# Substitutions in a nanobody modelled against an Enterococcus MapZ family protein

The starting design was a 113-residue nanobody that lay mainly against loops and helices of its target, a cell division site-positioning protein of the MapZ family from Enterococcus.

Target sequence: AQDAAQAVQAAQAAQAAQAAQAAQAQAAQQAANSSSVNKNSANQPIMATRQSDVADTANAAWNWAPGVQESVINTCIQRGYIVQGGYRLEKVRIENGQGYYNLYATSTKSSLMNGIGENALPFYIVTINCKTGWFGGNGSR

Starting nanobody: DVQLVESGGGLVQPGGSLRLSCAASESIFSGSTMAWYRQGPGEQRELVAVIQSGGSAKYADSVKGRFTISRDNAKNMVYLLMSNLRPEDTAVYYCNRLFSEPWGQGTQVTVSS

All structures were predicted, and each effect reflects a computed interface score rather than a measurement. Numbering is sequential along each chain and follows no antibody scheme.

Binder Phe99, in CDR3, nestled among target Tyr81, Leu112, Met113, Phe123 and Ile125. In CDR1, Thr33 shared a backbone hydrogen bond with target Asn138, while CDR2 residues Gln52 and Lys58 met target Ala42 and Phe123, respectively. The framework lay along the target segment from Ser111 to Ile116. This design was the first reference.

## Design 1

T33N with F99T came out far behind in the prediction. No binding pose was reliably placed. Threonine probably could not fill the hydrophobic site of binder Phe99, although the CDR1 substitution may also have contributed.

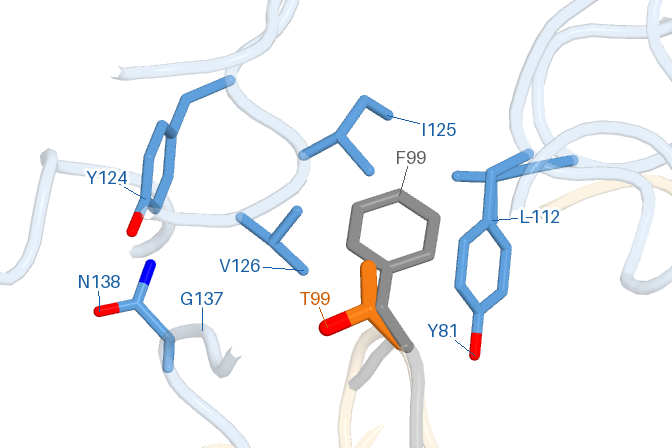
F99T is shown near target Tyr81, Leu112 and Ile125, with the old side chain gray, the new one orange and the target blue. These views use one predicted model apiece and draw its polar contacts as dashes; only those that persist from model to model count as bonds in the text.

## Design 2

With L98S and F99V in CDR3, the modelled interaction became much weaker. Binder Leu98 had rested against target Asn43, and the new pose was uncertain. Valine kept position 99 nonpolar, but shrinking both side chains plausibly removed too much packing surface.

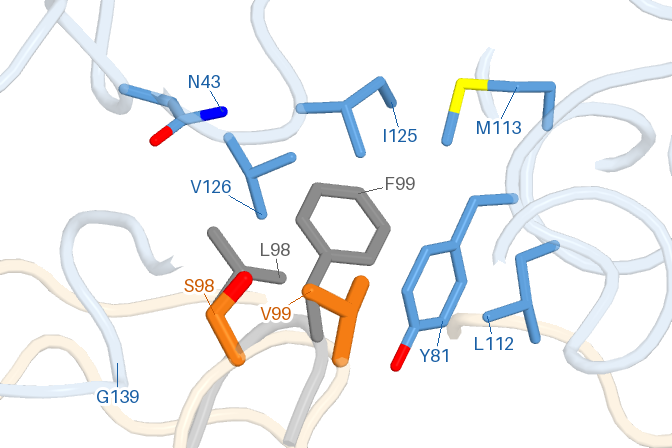
F99V and L98S are overlaid on the earlier pose, near target Asn43, Tyr81 and Leu112.

## Design 3

S32E in CDR1 with S100D in CDR3 was markedly inferior by the score. Both serines had grazed the target loop around Gly139. The carboxylates may have repelled each other, but no dependable pose was available to check this.

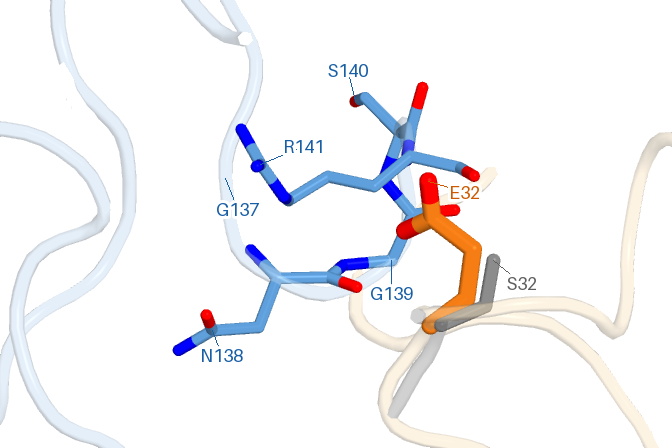
S32E is superimposed on the earlier pose beside target Asn138, Gly139 and Arg141.

## Design 4

G31D and T33S, both in CDR1, came out ahead in the prediction and gave the new reference. Where glycine had scarcely reached target Arg141, binder Asp31 formed a salt bridge. Binder Ser33 kept the hydrogen bond and packing with target Asn138. Either the charge pair or the smaller side chain could have helped.

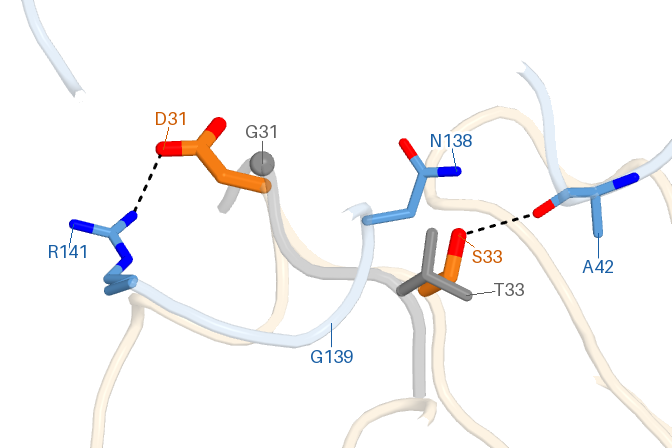
T33S and G31D appear with target Asn138 and Arg141.

## Design 5

I28D with the reversion S33T weakened the modelled interaction. In CDR1, Asp28 gained contact with target Arg141, and Thr33 still held target Asn138. However, binder Ser32 lost its packing against target Gly139, and binder Arg45 its hydrogen bond to target Ser111, suggesting a shift in seating.

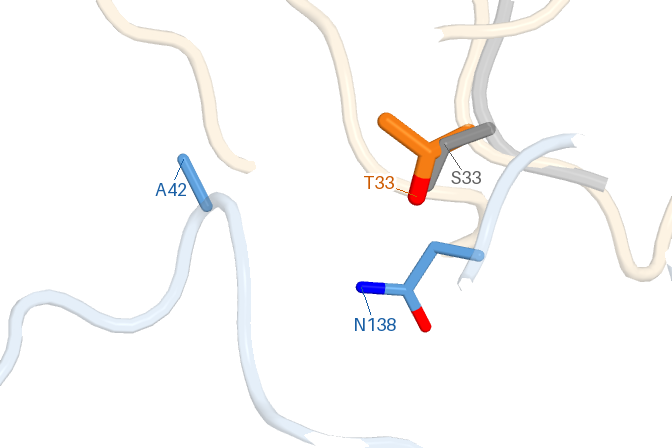
S33T is drawn with target Ala42 and Asn138.

## Design 6

The design carrying I51E and L98F fell far behind in the prediction. Its pose was unresolved. Ile51 in CDR2 had made no stable target contact, so a charge at this usually inward-facing position may have disturbed the fold. Phenylalanine may also have crowded target Asn43.

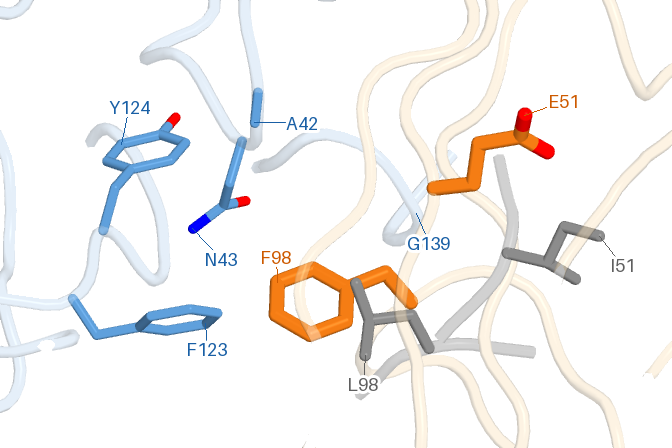
L98F and I51E appear with target Ala42, Asn43 and Phe123.

## Design 7

D31G together with Q52K proved greatly inferior by the score. No trustworthy pose emerged. Glycine removed the carboxylate that had paired with target Arg141, and lysine put a charge where neutral glutamine had met target Ala42. Either could explain the decline.

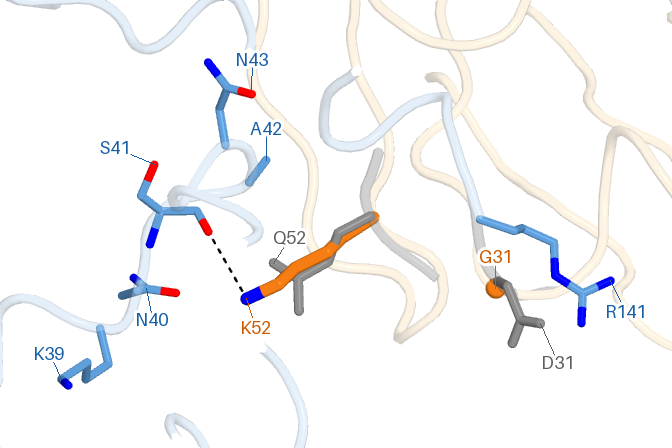
Q52K and D31G are shown with target Lys39, Ala42 and Arg141.

## Design 8

After F99M and S100L, the modelled interaction was far weaker. The binder could not be placed with confidence. Flexible methionine may have been a poor stand-in for a flat ring between target Tyr81 and Phe123, though its effect was not separated from that of leucine.

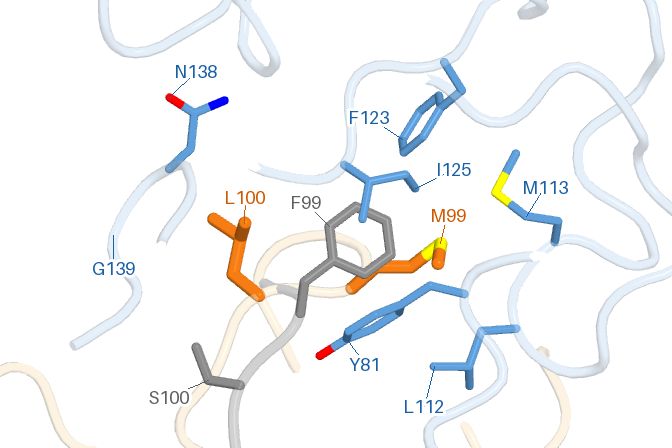
F99M and S100L are drawn near target Tyr81, Phe123 and Gly139.

## Design 9

I28Y plus S100Y was inferior by the score. Binder position 28 still lacked a steady partner, and Tyr100 only brushed target Gly139, whereas serine had also skimmed target Tyr81 and Ser140. These small differences did not clearly explain the result.

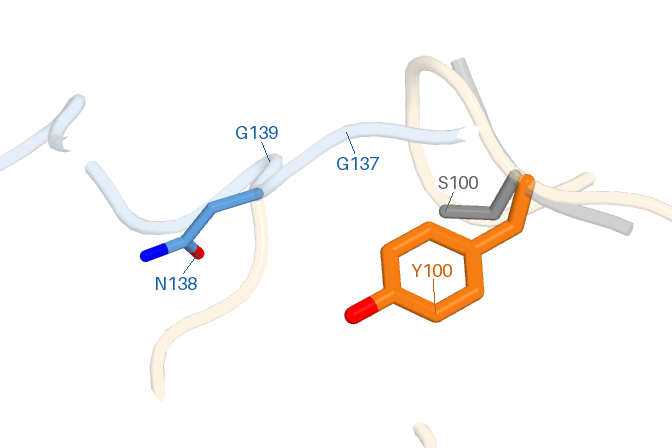
S100Y appears near target Asn138 and Gly139, with the old binder laid onto the new pose.

## Design 10

S53V and K58F in CDR2 made the modelled interaction much stronger, and both entered the reference. Binder Phe58 kept the lysine's contacts with target Ala120 and Phe123 and added target Ile116. Framework Asp61 gained a backbone hydrogen bond with target Ile116 and packed against it and Gly117, while binder Ala60 left target Gly115. An aromatic ring on this nonpolar patch was the likelier cause, although binder Val53, without steady contacts, could have acted indirectly.

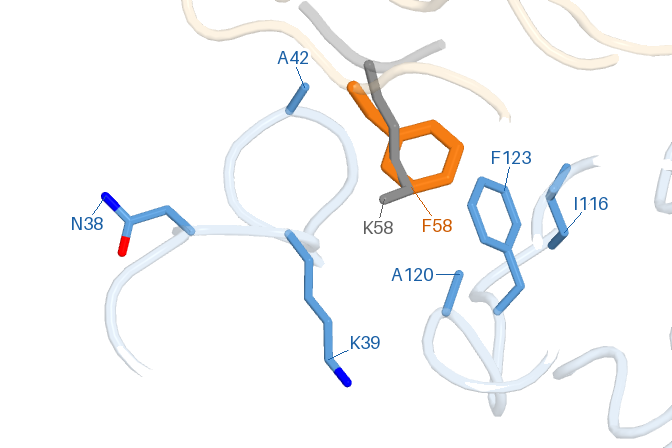
K58F is shown with target Ile116, Ala120 and Phe123.

## Design 11

S33I combined with F58G finished far behind in the prediction. The pose became unreliable. Glycine removed the ring that had covered target Ile116, Ala120 and Phe123, and branched isoleucine may have fitted poorly beside target Asn138.

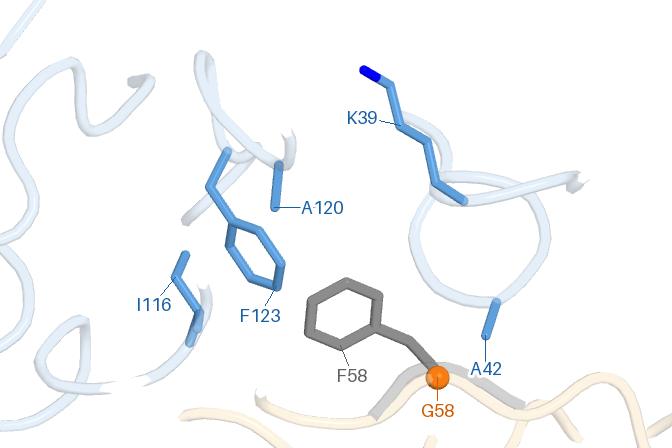
F58G is overlaid on the earlier pose, near target Ile116, Ala120 and Phe123.

## Design 12

By the score, F99L with E101T was far inferior. No convincing pose was found. Leucine lacked the ring at binder position 99, and threonine replaced a glutamate that had lain against target Arg79, so both shape and charge complementarity may have suffered.

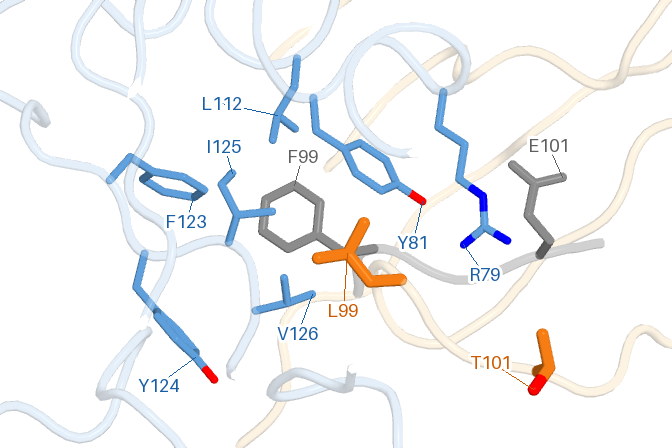
F99L and E101T appear with target Arg79, Tyr81 and Phe123.

## Design 13

V50Y and R97N sharply weakened the modelled interaction, leaving the pose in doubt. Val50 in CDR2 had lightly touched target Ala42, and Arg97 in CDR3 had rested on target Gly139. Tyrosine may have been too large, or asparagine too short.

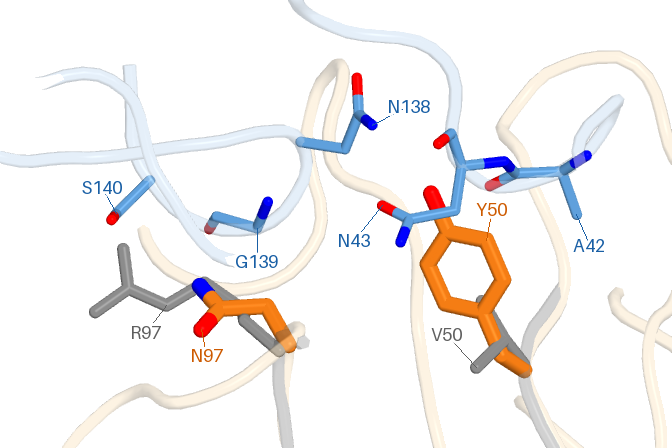
V50Y and R97N are superimposed on the earlier pose, near target Ala42 and Gly139.

## Design 14

S32Q and S33Q put the design far behind in the prediction. Binder Gln33 preserved the backbone bond with target Asn138, but Gln32 only grazed target Gly139. Binder Ser56 lost target Ala42 and binder Asp61 lost target Ile116, suggesting that longer CDR1 side chains displaced the nanobody.

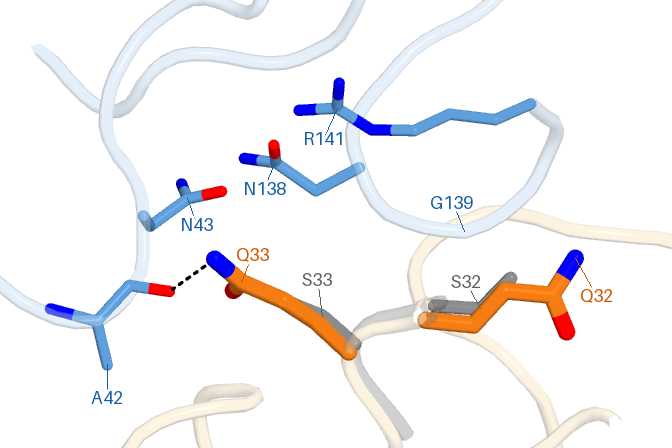
S33Q and S32Q are drawn with target Asn138, Gly139 and Arg141.

## Design 15

Q52N with S100E was superior by the score and became the reference. Binder Asn52 stayed against target Ala42. Where serine had made only glancing contact, binder Glu100 packed against target Gly139 and Ser140 and hydrogen-bonded to the latter. Glutamate's reach probably suited this loop, although neither substitution was tested alone.

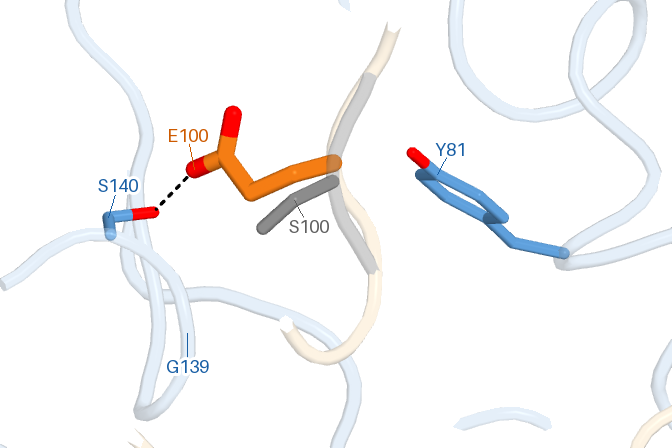
S100E is shown with target Tyr81, Gly139 and Ser140.

## Design 16

N52D and E100P left the modelled interaction much weaker. The pose was indeterminate. Proline removed the side chain that had bonded to target Ser140 and may have distorted CDR3, while aspartate introduced a charge at the position facing nonpolar target Ala42.

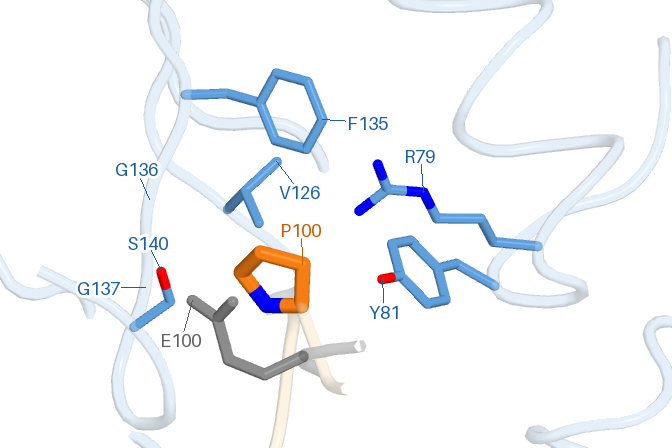
E100P appears with target Arg79, Tyr81 and Ser140.

## Design 17

D31S paired with L98F was substantially inferior by the score. Binder Asp31 had by now only a marginal contact with target Arg141, as did its replacement. Binder Phe98 gained packing against target Asn43 and Phe123, but framework Ala60 and Ser62 lost target Ile116 and Gly115, respectively. The added bulk may have pried the framework away.

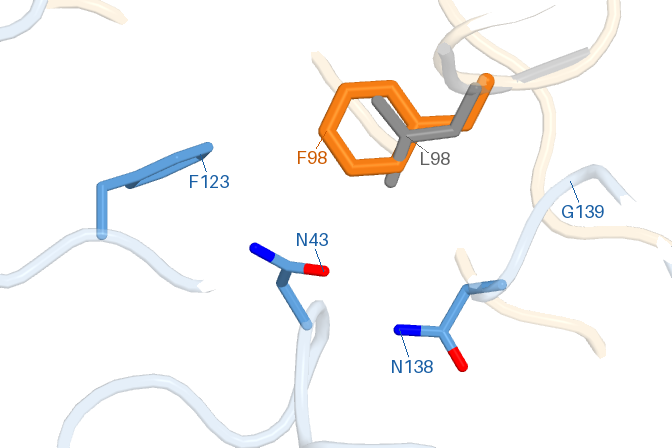
L98F is drawn with target Asn43 and Phe123.

## Design 18

S33Y and N52I came out far behind in the prediction. Local contacts with target Asn138 and Ala42 persisted, yet binder Ser56 left target Ala42, and target Ile116 lost its packing with binder Ala60 and its backbone bond with binder Asp61. Bulkier side chains may again have unsettled the wider interface.

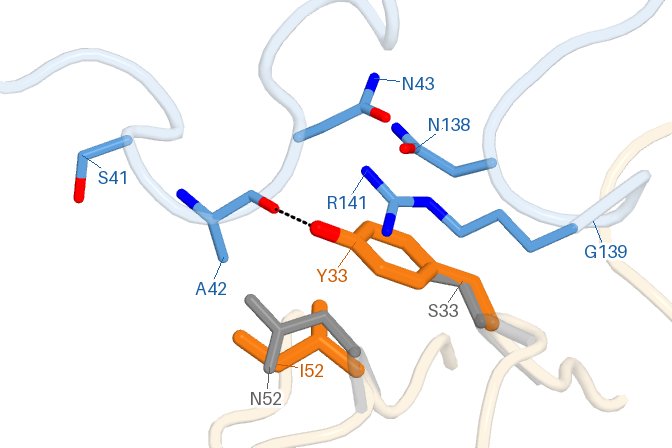
S33Y and N52I are shown with target Ala42 and Asn138.

## The best design and what the target favors

Design 15 was the best overall and was far superior to the start by the score. It carried G31D, T33S, Q52N, S53V, K58F and S100E, and its interface was predicted with confidence.

Final nanobody: DVQLVESGGGLVQPGGSLRLSCAASESIFSDSSMAWYRQGPGEQRELVAVINVGGSAFYADSVKGRFTISRDNAKNMVYLLMSNLRPEDTAVYYCNRLFEEPWGQGTQVTVSS

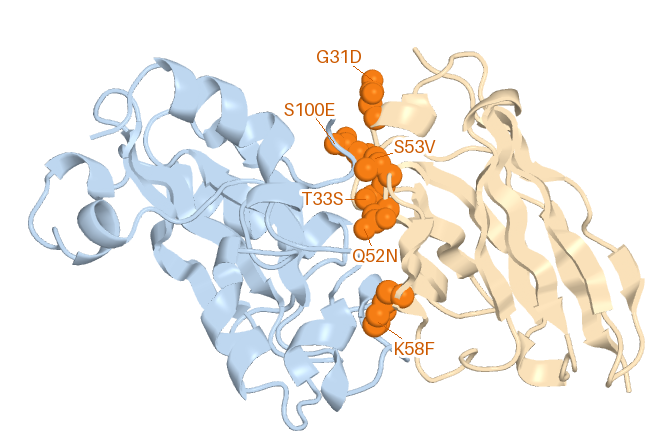
The final complex is shown with the target pale blue, the binder pale orange and the side chains differing from the start as orange spheres.

The predictions favored two aromatic anchors on the binder: Phe99 in the hydrophobic site around target Tyr81, Leu112 and Ile125, and Phe58 over target Ile116, Ala120 and Phe123. Along the target loop from Asn138 to Arg141, they favored small serines at binder positions 32 and 33 and a glutamate at 100 that reached target Ser140. Binder Asp31 was retained, though its salt bridge did not persist. A compact, neutral Asn52 faced target Ala42, and framework backbone bonds ran along target Ser111 to Ile116.

The predictions disfavored every design that replaced binder Phe99, enlarged position 32 or 33, or altered Leu98, although these substitutions always came with another. New local packing did not pay off when framework contacts were lost without others taking their place.